Scientist: The starting design is a nanobody against a STAS domain-containing protein from Gluconobacter.

The target sequence is: MDVLVLPEMLDTGYAVPFSELLKNEDKGFCLDGSHVARVGGLCFQLMVSAYRTAQQQNASFEIRNASDAMRESLRIMGGDFLLTAGEKA

The nanobody sequence is: QVQLVESGGGMVQPGGSLRLSCAASGFPFEYYAMSWVRRAPGKGPEWVSSIDVAGGSALYADSVKGRFTISRDNAKNTLYLQMNSLKPEDTALYYCAKSKTARNTANADWGQGTQVTVSS

With residues numbered sequentially along each chain, not by an antibody scheme, how does the nanobody sit?

Colleague: The structures and effects we discuss are predictions from a structural model, plausible but not verified by experiment. All three binding loops reach the target. In CDR1, Tyr31 lies against the target's Pro7, Gly13, Tyr14 and Pro17, while Tyr32 touches Pro17 and Leu21 and hydrogen bonds to Glu20. In CDR2, Asp52 and Val53 meet target Val5, and Val53 also reaches Pro7. In CDR3, Lys100 rests on target Leu21 and hydrogen bonds to the backbone of Lys23, while Thr101 and Asn104 sit by the target's N-terminal stretch.

Scientist: The first mutant combines Tyr31Pro and Asp52Pro, replacing the ring against target Pro7, Gly13, Tyr14 and Pro17 and the acid beside Val5. What happens?

Colleague: The pair is predicted to be strongly deleterious, and the nanobody has no reliable placement on the target. Proline offers much less surface than tyrosine and restricts the backbone, so lost packing or distorted loops could be responsible. The starting design remains our reference, the best so far, on which each mutant is built.

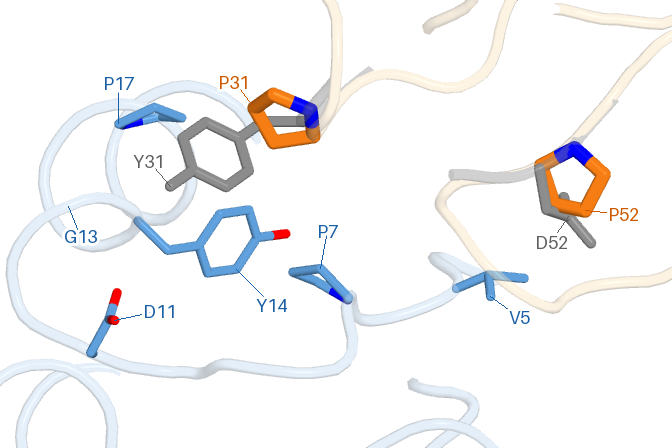
Tyr31Pro and Asp52Pro overlaid on the reference pose, with old side chains gray, new ones orange, and target Val5, Pro7, Asp11, Gly13, Tyr14 and Pro17 blue. Dashes in these pictures mark polar contacts in a single prediction; the description keeps to bonds found in a majority of the models.

Scientist: Thr101 touches target Asp2, Val3 and Leu4, and Asn104 hydrogen bonds to Asp2. What about Thr101Asp with Asn104Phe?

Colleague: Predicted binding is greatly reduced, with no convincing bound arrangement. Phenylalanine cannot supply the side-chain hydrogen bond, and the new aspartate may repel target Asp2. Either could account for the loss.

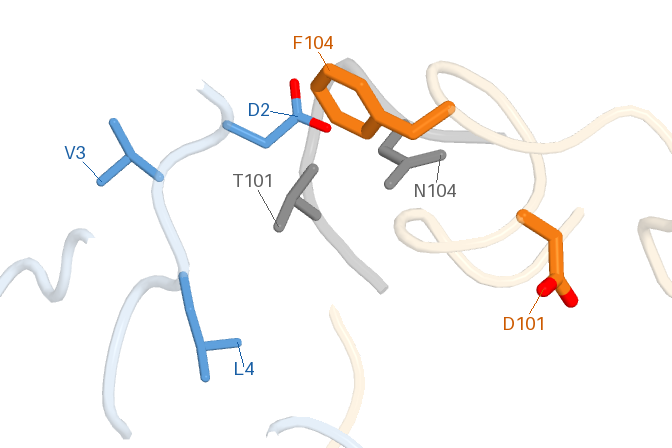
Thr101Asp and Asn104Phe overlaid on the reference pose beside target Asp2, Val3 and Leu4.

Scientist: Suppose those same residues, facing target Asp2 through Leu4, change by Thr101Val and Asn104His instead.

Colleague: That is predicted to be harmful, though less severely. The placement is again uncertain. Valine keeps threonine's shape without its hydroxyl, and histidine is bulkier than asparagine, so the polar fit around target Asp2 may suffer.

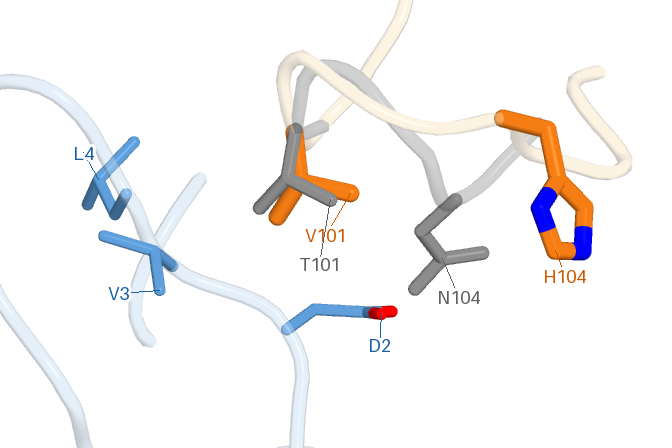
Thr101Val and Asn104His beside target Asp2, Val3 and Leu4.

Scientist: Gly56 in CDR2 has no consistent contact with the target. How does Gly56Asp fare?

Colleague: It is predicted to be neutral. Asp56 touches target His35, and the binder's Asp52 gains a hydrogen bond to that histidine, but Val53 loses contact with target Val5. The gains and the loss may cancel. The reference stays as it is.

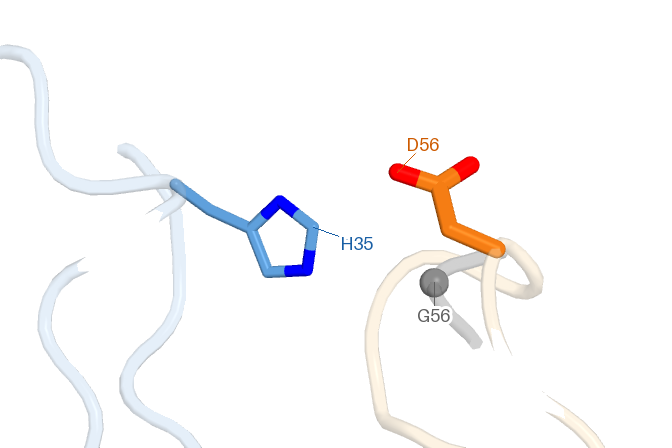
Gly56Asp beside target His35.

Scientist: Asp52 and Val53 both meet target Val5, with Val53 also on Pro7. What do Asp52Glu and Val53Ile do together?

Colleague: Predicted binding is improved, and this mutant becomes the reference. Both positions keep their partners, although the binder's Thr101 slips off target Val3 and Leu4. Each substitution adds one carbon while preserving the chemistry, which may give a snugger fit against the nonpolar Val5 and Pro7. Neither can be credited separately.

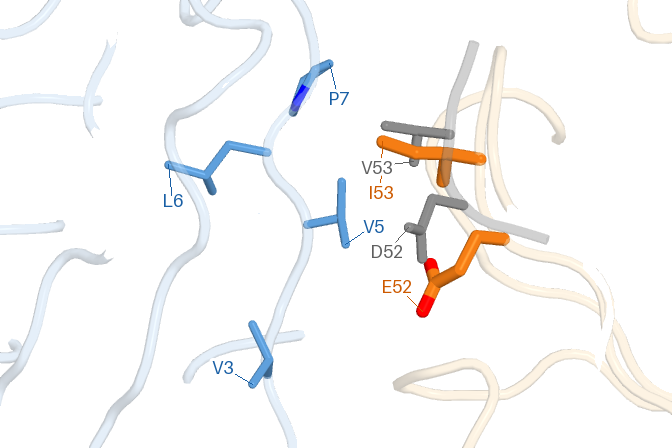
Asp52Glu and Val53Ile with target Val3, Val5, Leu6 and Pro7.

Scientist: That leaves Thr101 touching only target Asp2. What does Thr101Tyr do?

Colleague: It is predicted to be beneficial, so Tyr101 joins Glu52 and Ile53 in the reference. The tyrosine covers target Asp2, Val3 and Leu4. Elsewhere, the binder's Pro28 gains contact with target Pro17, and Lys100 hydrogen bonds to the backbone of target Leu21. The broad ring probably spans the N-terminal stretch better than threonine, and may help the other contacts settle.

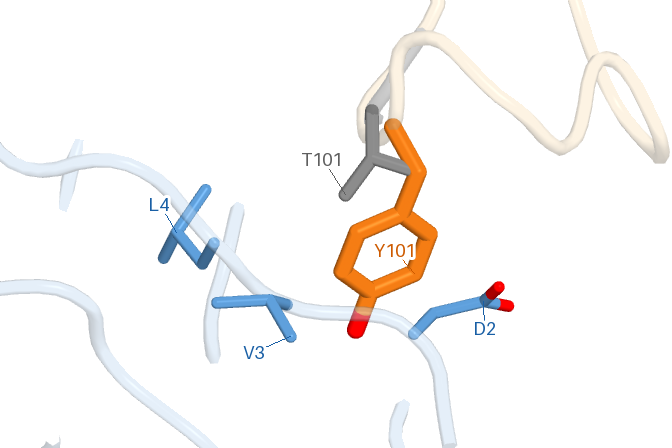
Thr101Tyr alongside target Asp2, Val3 and Leu4.

Scientist: In this reference, Ala54 rests against target His35. What about Ala54Leu?

Colleague: The substitution is predicted to be deleterious. Leucine still touches His35, but the binder's Pro28 loses target Pro17. Extra bulk here may shift the nanobody enough to loosen CDR1, so alanine stays.

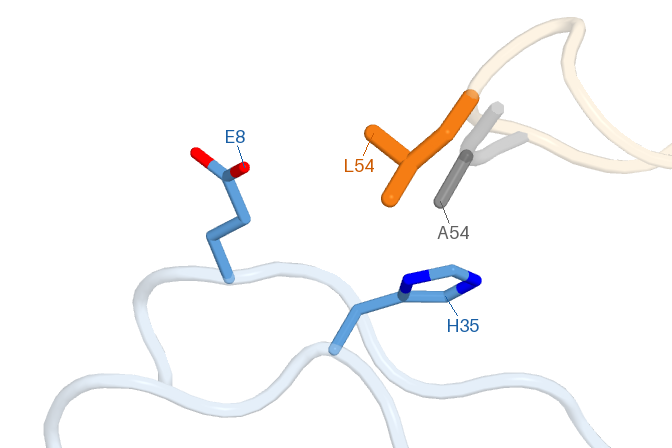
Ala54Leu near target Glu8 and His35.

Scientist: And Tyr31Ile alone, where the ring contacts target Pro7, Gly13, Tyr14 and Pro17?

Colleague: Predicted binding is sharply reduced, and no dependable complex emerges. As a single substitution, it suggests that being hydrophobic is not enough here. A flat aromatic ring can lie against prolines and the exposed backbone at a glycine, a surface that the shorter, branched isoleucine probably cannot cover.

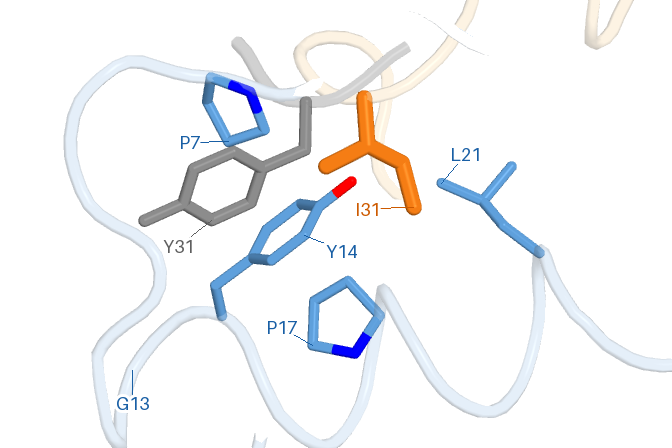
Tyr31Ile with target Pro7, Gly13, Tyr14, Pro17 and Leu21.

Scientist: Consider Ala54Trp with Lys100Ile. The alanine touches target His35, and the lysine lies on target Leu21 and hydrogen bonds to its backbone.

Colleague: Together they are predicted to be very harmful. Trp54 touches target Pro7, Glu8 and His35 and hydrogen bonds to the backbone of Leu6. Ile100 touches target Leu21 and Asn24 but lacks the lysine's hydrogen bond. The binder's Pro28 and Asn104 also lose their packing against Pro17 and Asp2, respectively. New contacts around one large residue apparently fail to make up for disruption across the interface.

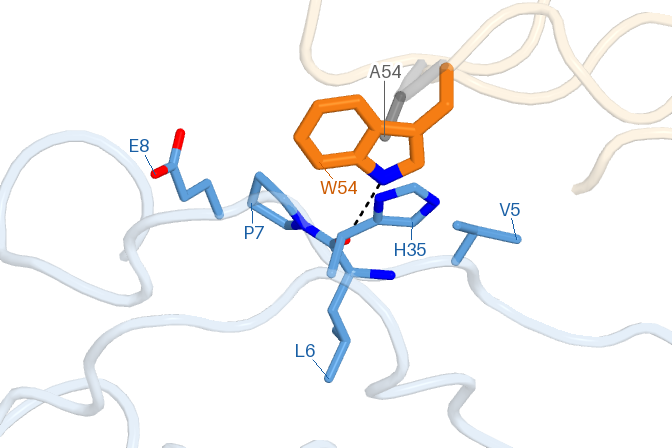
Ala54Trp among target Val5, Leu6, Pro7, Glu8 and His35.

Scientist: Tyr32 touches target Pro17 and Leu21 and hydrogen bonds to Glu20, while Tyr101 covers Asp2 through Leu4. What follows from Tyr32Trp and Tyr101Pro?

Colleague: This mutant is predicted to be strongly deleterious, with a position too uncertain for reading contacts. Proline removes the ring from CDR3 and may bend that loop, while tryptophan may crowd the target helix. Their effects cannot be separated.

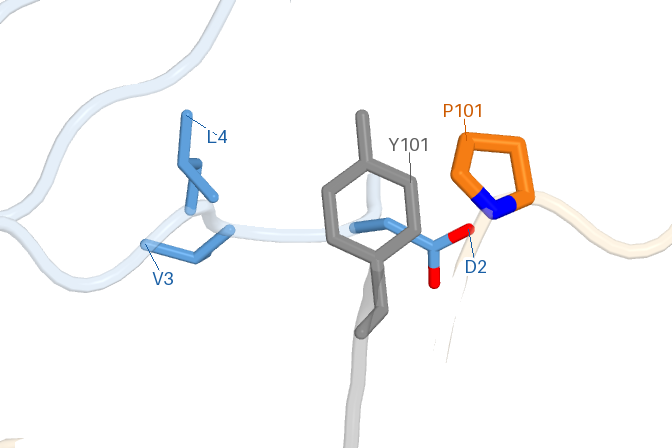
Tyr101Pro overlaid on the reference pose beside target Asp2, Val3 and Leu4.

Scientist: How about Tyr31Arg with Tyr101Asn, changing the ring on the target's Pro7 and Pro17 patch and the ring along Asp2 through Leu4?

Colleague: Predicted binding is much reduced, and the nanobody finds no well-defined seat. Both new side chains are strongly polar and neither is aromatic, so they probably fail to replace the packing in two separate parts of the interface.

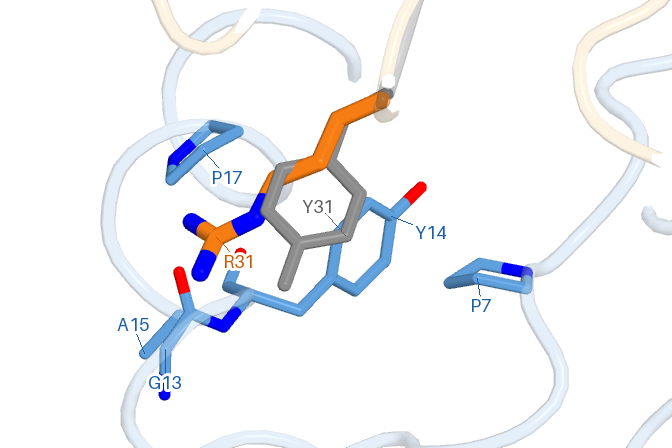
Tyr31Arg overlaid on the reference pose with target Pro7, Gly13, Tyr14, Ala15 and Pro17.

Scientist: Asn104 both touches and hydrogen bonds to target Asp2. What does Asn104Leu do by itself?

Colleague: It is predicted to be highly deleterious, leaving no trustworthy pose. Leucine is close to asparagine in size but has no amide to donate a hydrogen bond. That points to the polar interaction with Asp2 as important. It also fits the earlier mutants containing phenylalanine or histidine here, if histidine cannot match the amide's geometry.

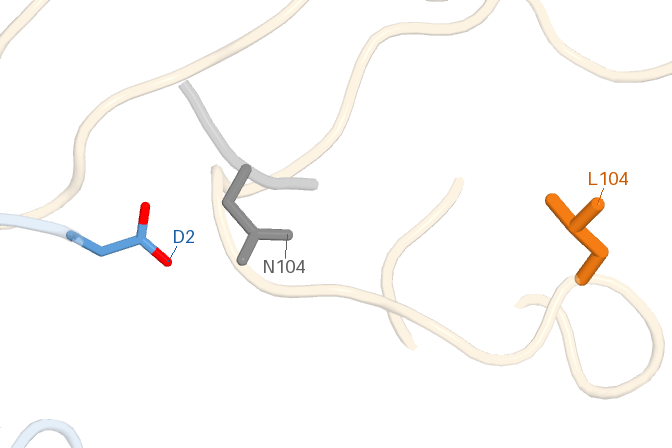
Asn104Leu overlaid on the reference pose next to target Asp2.

Scientist: Take Tyr31Leu with Glu52Ile. The tyrosine meets target Pro7, Gly13, Tyr14 and Pro17, and the glutamate meets Val5.

Colleague: The combination is predicted to be very harmful, and its contacts cannot be assigned with confidence. Losing the ring may be sufficient, as with Tyr31Ile, so this says little about isoleucine at binder position 52.

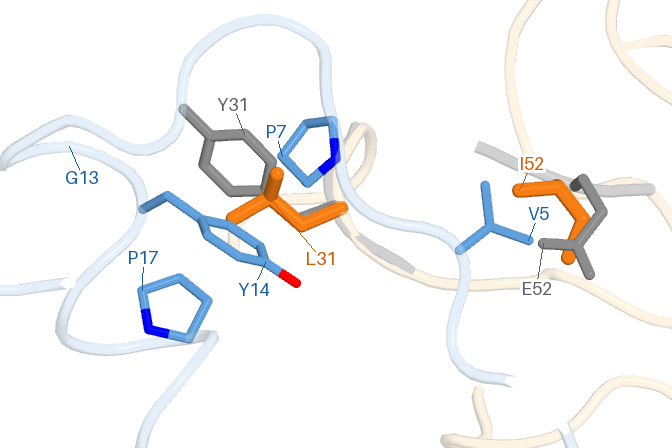
Tyr31Leu and Glu52Ile overlaid on the reference pose with target Val5, Pro7, Gly13, Tyr14 and Pro17.

Scientist: Ile53 currently touches target Val5, Leu6 and Pro7, and Tyr101 covers the three residues before them. What about Ile53Met with Tyr101His?

Colleague: Predicted binding is greatly reduced, without a clear docking position. Methionine is more flexible than isoleucine, and histidine is smaller and more polar than tyrosine. Either could loosen the fit along this stretch, even though both substitutions look fairly conservative.

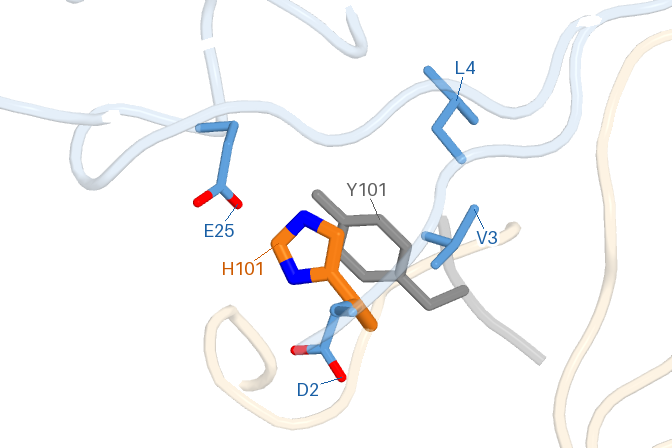
Tyr101His with target Asp2, Val3, Leu4 and Glu25.

Scientist: What happens with Tyr31Asn and Lys100Asp, replacing the ring on the target's proline patch and the lysine that bonds to the backbone of target Leu21?

Colleague: They are predicted to be severely deleterious, and the bound arrangement is unresolved. Asparagine probably covers too little of the patch. Aspartate cannot donate lysine's hydrogen bond, and it may also be repelled by nearby target acids such as Glu25.

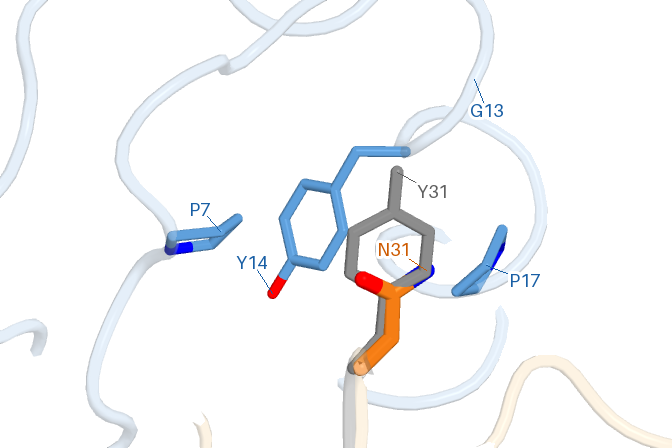
Tyr31Asn overlaid on the reference pose with target Pro7, Gly13, Tyr14 and Pro17.

Scientist: Neither Gly56 in CDR2 nor Thr105 in CDR3 keeps a regular contact with the target. How does Gly56Asp with Thr105Ile compare with the reference?

Colleague: The pair is predicted to be helpful, and both substitutions enter the reference. Asp56 hydrogen bonds to target His35, while Ile105 still has no lasting partner. Meanwhile, Tyr32 loses its hydrogen bond to target Glu20, Ile53 leaves target Leu6, and Ala54 leaves His35. The new bond is a plausible contributor, but Gly56Asp alone is predicted to be neutral in the starting design. The gain could therefore depend on the substitutions adopted since, or on an indirect effect of Ile105.

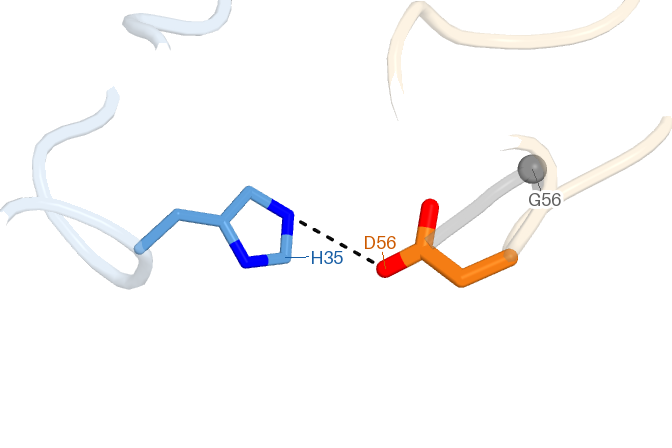
Gly56Asp next to target His35.

Scientist: Ile53 now lies against target Val5 and Pro7. What does Ile53Tyr do?

Colleague: It is predicted to be very harmful, with no credible placement on the target. This site accommodates valine and isoleucine, so the longer, rigid tyrosine is probably too large or poorly shaped for it. Isoleucine stays.

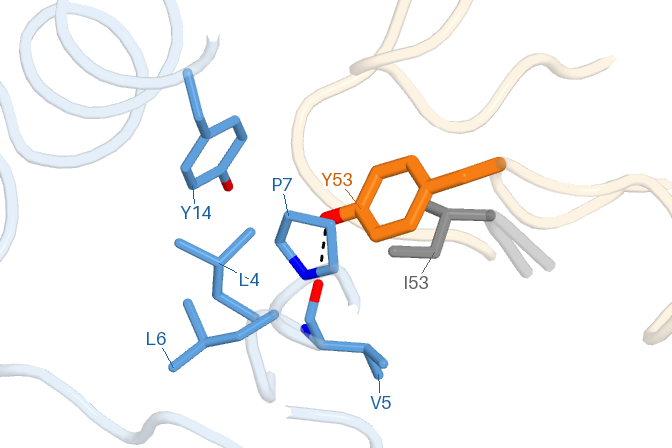
Ile53Tyr with target Leu4, Val5, Leu6, Pro7 and Tyr14.

Scientist: Pro28 touches target Pro17, whereas Ala106 in CDR3 has no persistent contact. What about Pro28Leu with Ala106Lys?

Colleague: Predicted binding is essentially unchanged, and the reference is kept. Leu28 maintains the contact with Pro17, and Lys106 finds no stable partner. Another nonpolar side chain can apparently do the job of the binder's proline.

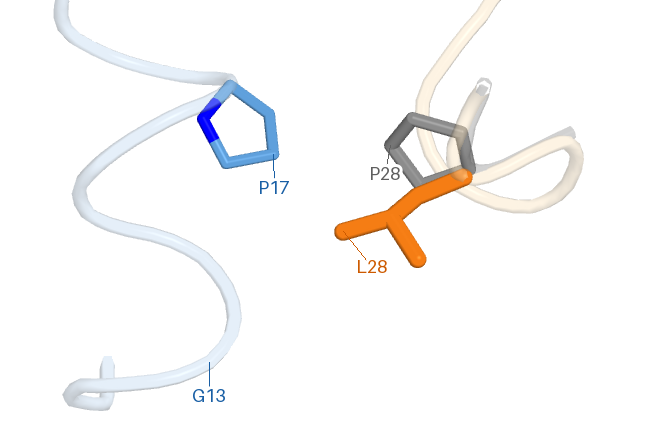
Pro28Leu near target Gly13 and Pro17.

Scientist: And Ser57Lys in CDR2 together with Ala106Lys, where neither original residue consistently reaches the target?

Colleague: That mutant is predicted to be harmless, but offers no gain and is not carried forward. Neither lysine engages the target steadily, probably because both remain exposed to solvent.

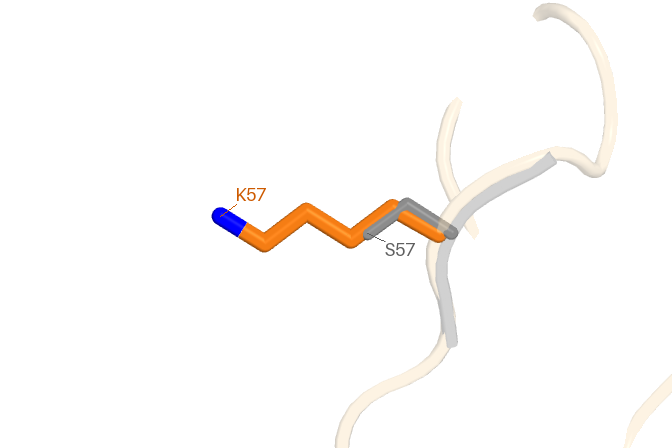
Ser57Lys, with no target residue close enough to be drawn.

Scientist: Which design comes out best overall?

Colleague: The one carrying Asp52Glu, Val53Ile, Gly56Asp, Thr101Tyr and Thr105Ile. Its predicted binding is greatly improved over the start, although confidence in the modelled interface is only moderate.

Its sequence is: QVQLVESGGGMVQPGGSLRLSCAASGFPFEYYAMSWVRRAPGKGPEWVSSIEIAGDSALYADSVKGRFTISRDNAKNTLYLQMNSLKPEDTALYYCAKSKYARNIANADWGQGTQVTVSS

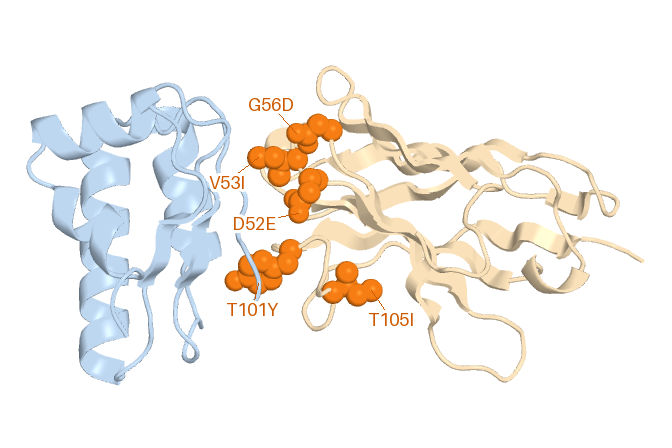
The whole final complex, with the target pale blue, the binder pale orange and side chains that differ from the start as orange spheres.

Scientist: So what does this target want from a binder?

Colleague: The predictions favor two tyrosines on the binder. Tyr31 covers target Pro7, Tyr14 and Pro17, and Tyr101 lies along target Asp2 through Leu4 and hydrogen bonds to Glu25. Each is supported by a single substitution. Against target Val5 and Pro7, they favor a compact, branched hydrophobic residue at binder position 53, with Ile53 and Glu52 the best pairing seen. The binder's Pro28 and Tyr32 add packing against target Pro17 and Leu21, respectively.

Around that packing, they favor specific polar partners. Asn104 hydrogen bonds to target Asp2, and Asp56 to target His35. Lys100 bonds to the backbone of target Leu21 and Lys23 and forms a salt bridge with Glu25. The case is clearest for Asn104, since Lys100 changes only in paired substitutions and Asp56 accompanies a gain only alongside Ile105.

The predictions argue against removing the tyrosine at binder position 31 or 101, making position 104 nonpolar, putting tyrosine at 53, or enlarging Ala54. Positions 28, 57 and 106 appear to tolerate the substitutions tried, without any predicted benefit.